The starting design is a 93-residue helical minibinder that rests two helices and a loop against its target, a putative tail protein from a viral metagenome, possibly a single domain of it.

Target sequence: MPQAGIEVPDIGARVYHSASQVIPHIATTTLAFNSERWDTDTIHDLVINNSRLTCKTAGKYLISASVEWAPNAVGYRQLVLFLNGGINIAMVNPNANAIATTRITISTVYNLAINDYVEVLAYQTSGGNLNINPAGNWTPEFMIQRIG

Starting design: DDLEEFEERLEELMEKLKEVQESGDEEEAKRVIREIRELLEEFFDEGDREDYKEFVRSLLGEDVNFKAFKSPQDIIRAVLHQINNLIFERQQQ

Predicted complex (target, then binder):
Amino acid sequence: MPQAGIEVPDIGARVYHSASQVIPHIATTTLAFNSERWDTDTIHDLVINNSRLTCKTAGKYLISASVEWAPNAVGYRQLVLFLNGGINIAMVNPNANAIATTRITISTVYNLAINDYVEVLAYQTSGGNLNINPAGNWTPEFMIQRIG
Amino acid sequence: DDLEEFEERLEELMEKLKEVQESGDEEEAKRVIREIRELLEEFFDEGDREDYKEFVRSLLGEDVNFKAFKSPQDIIRAVLHQINNLIFERQQQ
Repeated sequence: MPQAGIEVPDIGARVYHSASQVIPHIATTTLAFNSERWDTDTIHDLVINNSRLTCKTAGKYLISASVEWAPNAVGYRQLVLFLNGGINIAMVNPNANAIATTRITISTVYNLAINDYVEVLAYQTSGGNLNINPAGNWTPEFMIQRIG
Repeated sequence: DDLEEFEERLEELMEKLKEVQESGDEEEAKRVIREIRELLEEFFDEGDREDYKEFVRSLLGEDVNFKAFKSPQDIIRAVLHQINNLIFERQQQ
């Protein structure tokens, strides 16, 4: 029973890091991701350049990251979605949460060609080192999903 | 002199990147960023050590701790991060 139909392939990945990462004061840091929740298109390598999600099928992608910073009330925090090691394609920079931990989600939709890659940059101005500690299924998380 | 030449080339590329970003040409933006990255790599590899540090401090701040970066490539990423911020700051002044 063949039929002409339109099927959208499930192309995407969601990755996380299982250990603490230290983010020094005013030193832009590329986040590492040593673990995968899924990867349907060989988008990520656990070891080699594991900071990257690399496009293998061209298209428009939803790109997102979710990060919680260790408790600290001083300064601001920034996440950047960073294309090909050179282009900020999304940025978010709230002041530190003075009452609770600072939690940030960043998202965009962007057109990716084959071999384009995205990374997450973290930056903070607390005056000292801050950790991004792994927790639950929501920090640090980094994902892309092709939507067209 | 080498610093001045580097800064002139960088300024030209940053102006080009701003124009391309305003037009929305994503592919040209990628090409311009690649040129900026290559210029930075050449300057960091071949430039005067004091010129390199002076440039990095002028962009990242006088308090930058060079030991906080694990590699020269991480410094380049930080510089590119700040270059992007400068291009997008249309509300300054």

On binder helix 2, E26 lies against target Y110, K30 pairs with target D116, I33 covers target G86 and I87, and R37 hydrogen-bonds to the backbone of target G85. The binder's loop sets A68 and F69 against target P24 and A27. On helix 4, R77 pairs with target E119, H81 hydrogen-bonds to target T28 and Q78, and N84 and N85 both bond to target N88. All structures and binding outcomes here are computed, not measured.

Trial 1 makes E26R+F69Y+H81M, and predicted binding improves. R26 trades contact with target Y110 for a salt bridge to D116 and a hydrogen bond to the N111 backbone. Y69 stays on target A27 and adds a bond to the T28 backbone. M81 gives up the histidine's polar contacts to settle on target F82 and L121, a natural setting for a flexible, nonpolar side chain. Any of these could contribute, and all three enter the current lead.

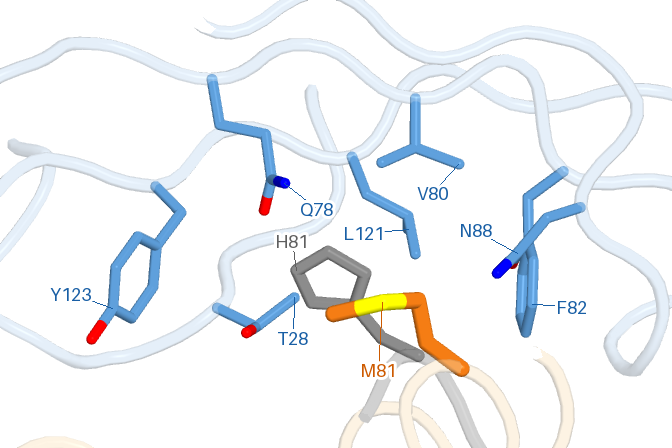
H81M near target T28, Q78, F82 and L121, with the old side chain gray, the new one orange and target residues blue. These views use one predicted model apiece and draw its polar contacts as dashes; the description keeps to bonds found in a majority of the models.

Trial 2 tries R37L+Y69R+N85D, which tends to worsen modelled binding severely. No reliable placement emerges, so only the old contacts offer clues. Leucine cannot replace the arginine's bond to target G85, arginine removes the ring lying on target A27, and aspartate puts a charge beside target M91.

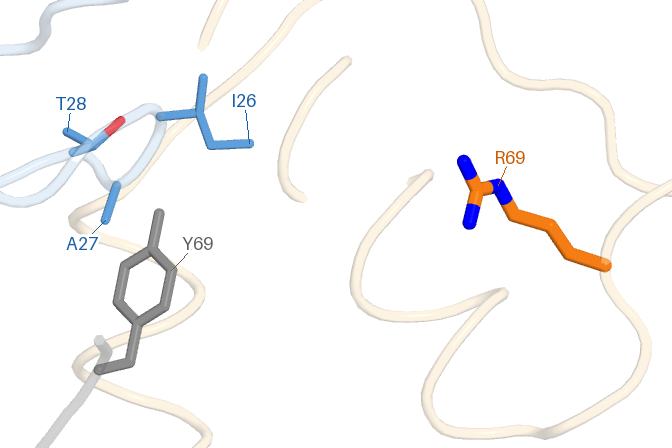
Y69R, overlaid on the lead's pose, beside target I26, A27 and T28.

In trial 3, the binder bearing R26Q+I33K+M81L is expected to stick far less well than the current lead. Its position on the target becomes uncertain. Glutamine forfeits the charge pairing with target D116, and lysine brings a charge to the nonpolar contact with target G86 and I87. Either could outweigh the milder change at binder position 81.

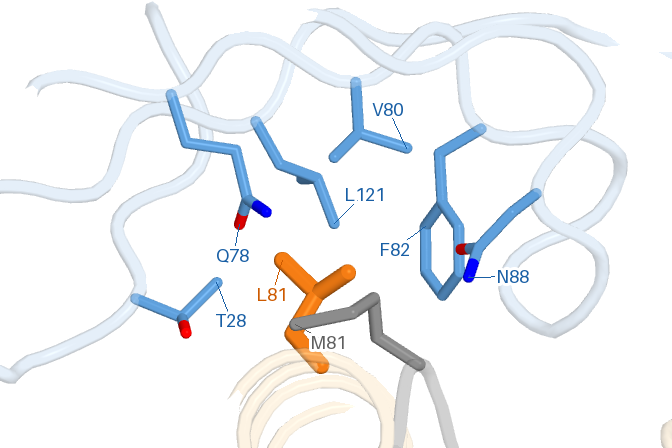
M81L among target V80, F82, N88 and L121.

In simulations of trial 4, the Y69F+N84V variant binds far less favorably and finds no dependable pose. The starting design docked with F69, which points suspicion toward N84V. The asparagine's amide bonds to the backbone of target G86 and N88, something a valine side chain cannot do.

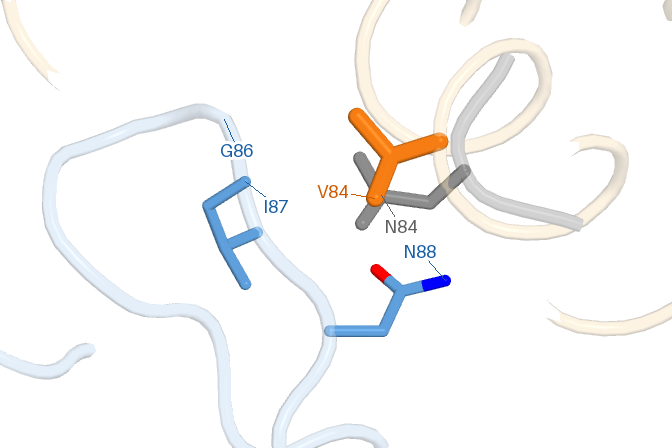
N84V, superimposed on the lead's pose, next to target G86, I87 and N88.

Predicted binding deteriorates in trial 5, after R26E+R77K+M81F. E26 bonds to target Y110 but loses D116 and N111. K77 exchanges a hydrogen bond to target T30 for a salt bridge to E119. F81 spreads across target V80, F82, N88, M91 and L121, while binder Y69 and N84 lose bonds to the backbone of target T28 and N88, respectively. The wider nonpolar contact apparently fails to repay the polar losses.

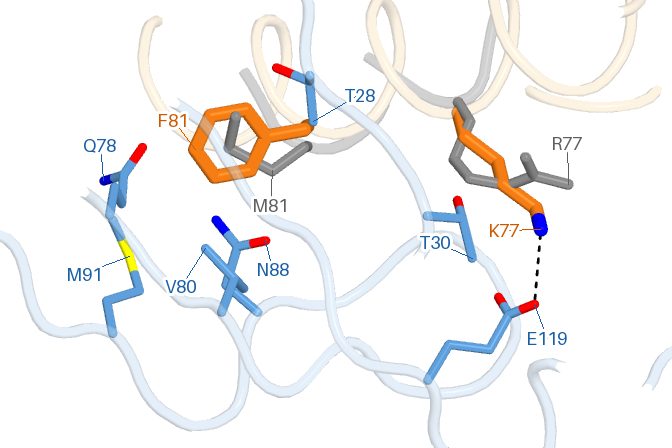
M81F and R77K with target T30, V80, M91 and E119.

Trial 6 brings R26D+L80Q+N85V, which is computed to weaken binding sharply. The complex is too uncertain to read. Aspartate would face target D116 with a like charge, a plausible cost, although the two changes on helix 4 cannot be cleared.

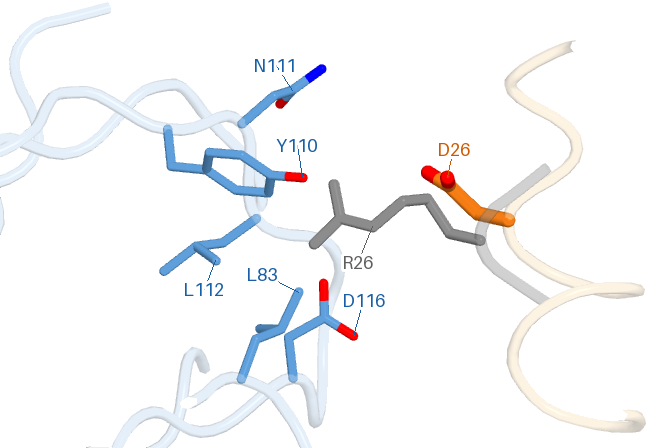
R26D, placed on the lead's pose, near target Y110, N111 and D116.

With F66I+R77K in trial 7, the binder is predicted to hold the target better than the current lead. This time K77 keeps the bond to target T30 and the contact with F82, while adding L121 and the E119 salt bridge. Lysine seems well matched here, with a hydrocarbon stem for the nonpolar residues and a charged tip for the acid. Binder position 66 makes no lasting target contact, though an indirect effect is possible. Both changes are carried forward.

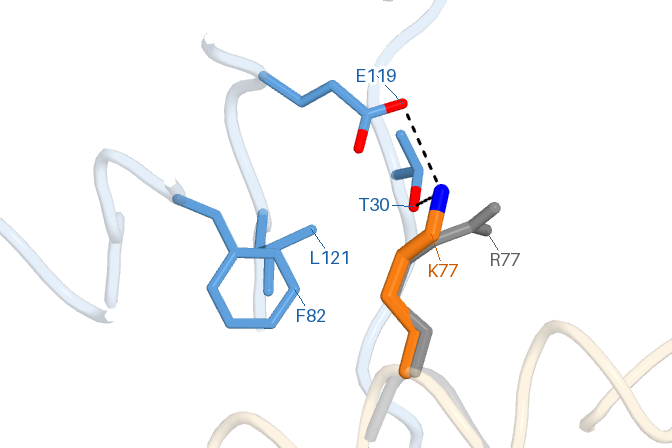
R77K beside target T30, F82, E119 and L121.

The trial 8 variant, Q21R+I33M, binds much less favorably in the model. R21 abandons the glutamine's contact with target I87, and binder K77 slips off target L121. M33 still covers target G86 and I87, perhaps less snugly than the branched isoleucine. These modest shifts do not fully explain so large a drop.

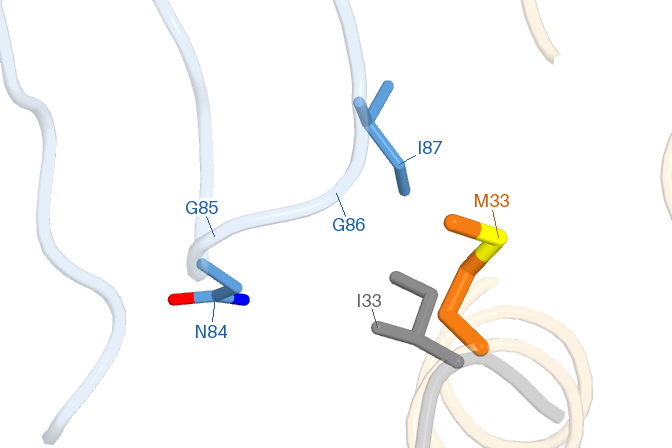
I33M against the target stretch from N84 to I87.

In trial 9, Q21M+L59I+N85I improves computed binding. N85 had been only grazing target N88 and M91, whereas I85 rests on M91, pairing two nonpolar side chains. That is the most visible gain, since M21 merely brushes target I87 and binder position 59 stays off the interface. All three changes join the lead.

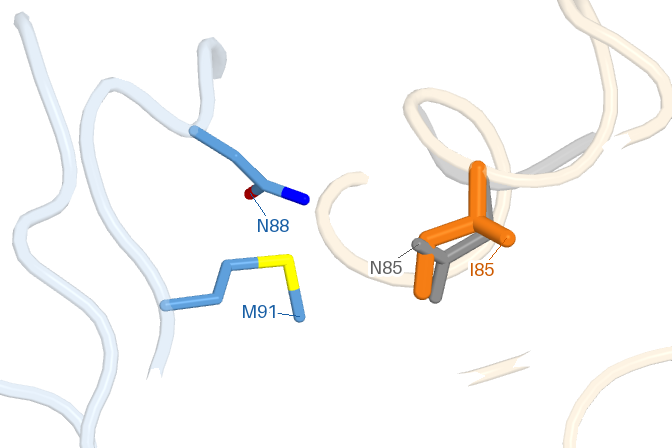
N85I with target N88 and M91.

Trial 10 introduces Y52M+V56I, which tends to leave predicted binding alone. Both positions belong to binder helix 3 and have no steady contact with the target before or after. The current lead stands.

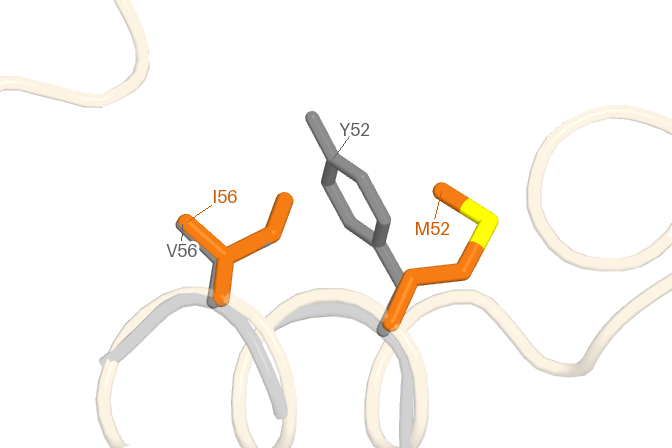
Y52M and V56I, with no target residue near enough to draw.

The binder bearing E54K+V56I+Q73K, in trial 11, is expected to stick about as well as the current lead. None of these residues engages the target, so the added positive charge has no evident partner there. The changes are not kept.

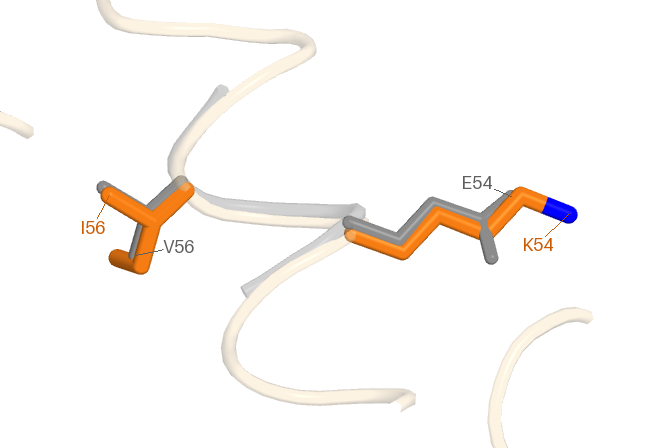
E54K and V56I, with no target residue in drawing range.

In trial 12, simulations have the A78T+I85N variant binding far less favorably. T78 touches target T28 as alanine did, and N85 still reaches target M91. The losses lie in the binder's loop, where N65 lets go of the backbone of target H25 and I26, and Y69 no longer rests on T28. The larger threonine may nudge these loops apart, or the polar asparagine may suit M91 poorly.

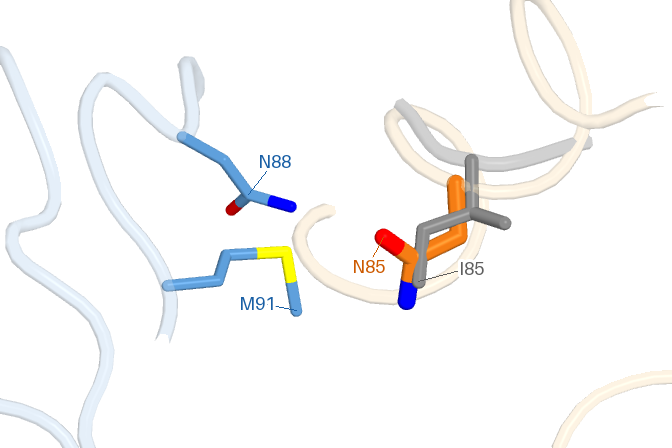
I85N alongside target N88 and M91.

Modelled binding falls steeply in trial 13, after A68V+L80Q. V68 remains on target P24, but Q80 only skims target G86, where leucine had made firm contact. Binder R37 loses its bond to target G85, and binder N65 its bonds to target H25 and I26. Crowding in the loop and a weaker nonpolar contact on helix 4 are both plausible causes.

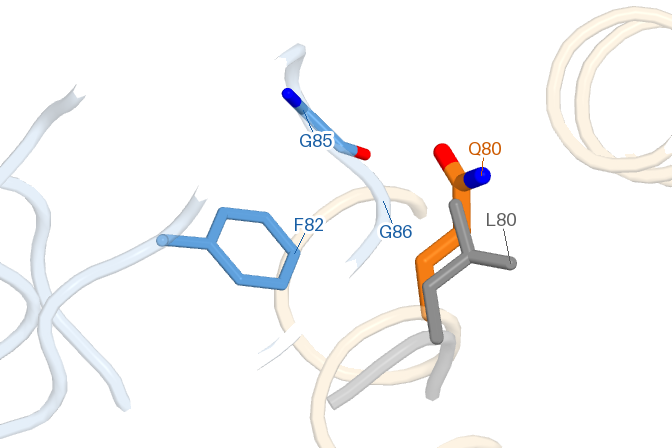
L80Q near target F82, G85 and G86.

Trial 14 combines D63E+A68L+L80G, which is predicted to worsen binding greatly. No trustworthy pose results. Glycine removes the side chain covering target G86 and may destabilize helix 4, while leucine adds bulk beside target P24. D63 had only glanced off target I26. Binder positions 68 and 80 again change together, so their effects remain entangled.

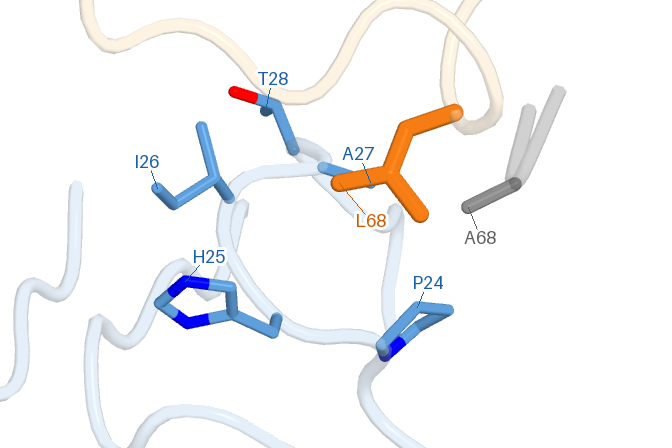
A68L, mapped onto the lead's pose, beside target P24 through T28.

In trial 15, the binder bearing D1M+K18E+A68G is expected to stick better than the current lead. G68 has only faint contact with target P24 and A27, but its neighbors gain. Y69 adds a hydrogen bond to target T28, and K70 bonds to the target V22 backbone and lies on T29. Binder M81 meanwhile leaves target F82 and L121. Since binder positions 1 and 18 are off the interface, a likely reading is that glycine's small size or flexibility lets the loop seat better. All three changes are adopted.

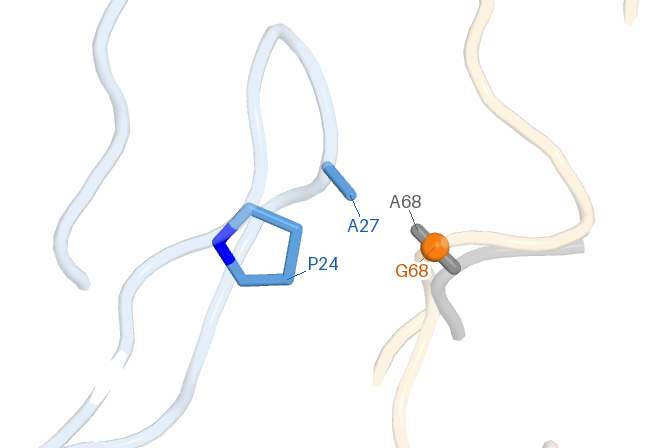
A68G next to target P24 and A27.

The trial 16 variant, A29H+E54K+F88Y, binds about as favorably as the current lead in simulation. H29 reaches target I87, which alanine did not, while the other two stay clear of the target. The extra contact brings no evident benefit, and the lead is unchanged.

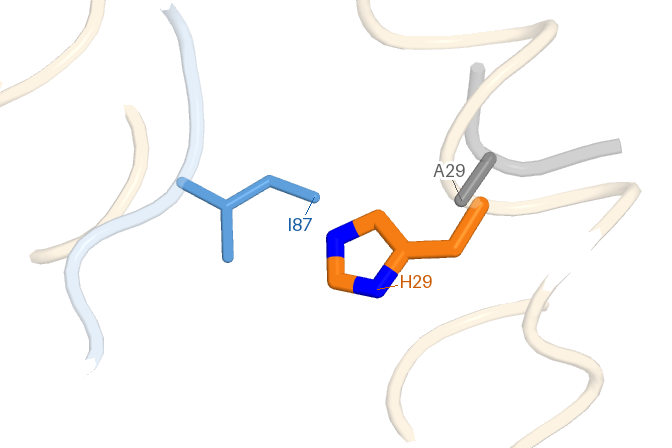
A29H beside target I87.

The best design is therefore the one from trial 15, carrying D1M+K18E+Q21M+E26R+L59I+F66I+A68G+F69Y+R77K+H81M+N85I. It has a confidently modelled interface and is predicted to bind far better than the starting design.

Final design: MDLEEFEERLEELMEKLEEVMESGDREEAKRVIREIRELLEEFFDEGDREDYKEFVRSILGEDVNIKGYKSPQDIIKAVLMQINILIFERQQQ

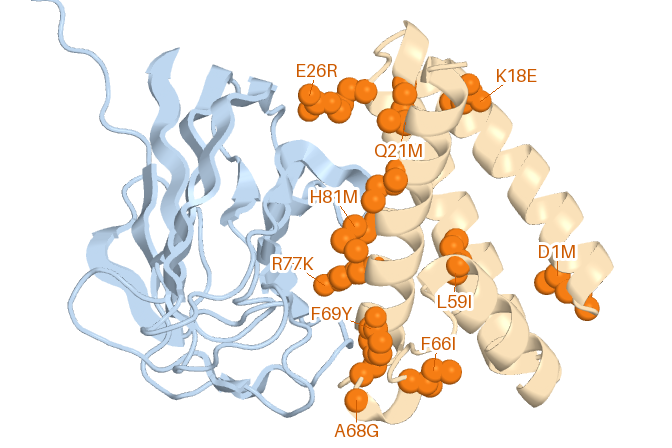
The final complex, with the target pale blue, the binder pale orange and side chains that differ from the start as orange spheres.

Because every trial bundles changes, what this target wants is inferred from patterns. The predictions favor positive charges facing its acids: binder R26 and K30 at target D116, and binder K77 at target E119. Along the target stretch from G85 to N88, they favor binder R37 and N84 for hydrogen bonds to the backbone, with nonpolar I33 and L80 covering G86. Binder M81 ends up against target V80, N88 and M91, and isoleucine is the favored residue at neighboring position 85.

Against the target segment from V22 to T30, the predictions favor a closely fitted binder loop. N65 and K70 bond to the target backbone, position 68 stays small, and Y69 offers both a ring and a hydroxyl. D74 on helix 4 adds a bond to target T30.

On the binder, the changes to avoid are those found in variants predicted to bind worse: an acid or glutamine at 26, replacement of I33, R37, L80 or N84, bulk at 68 or 78, loss of the tyrosine at 69, and leucine or phenylalanine at 81. Trials confined to positions off the interface, mostly on helix 3, bring no predicted gain.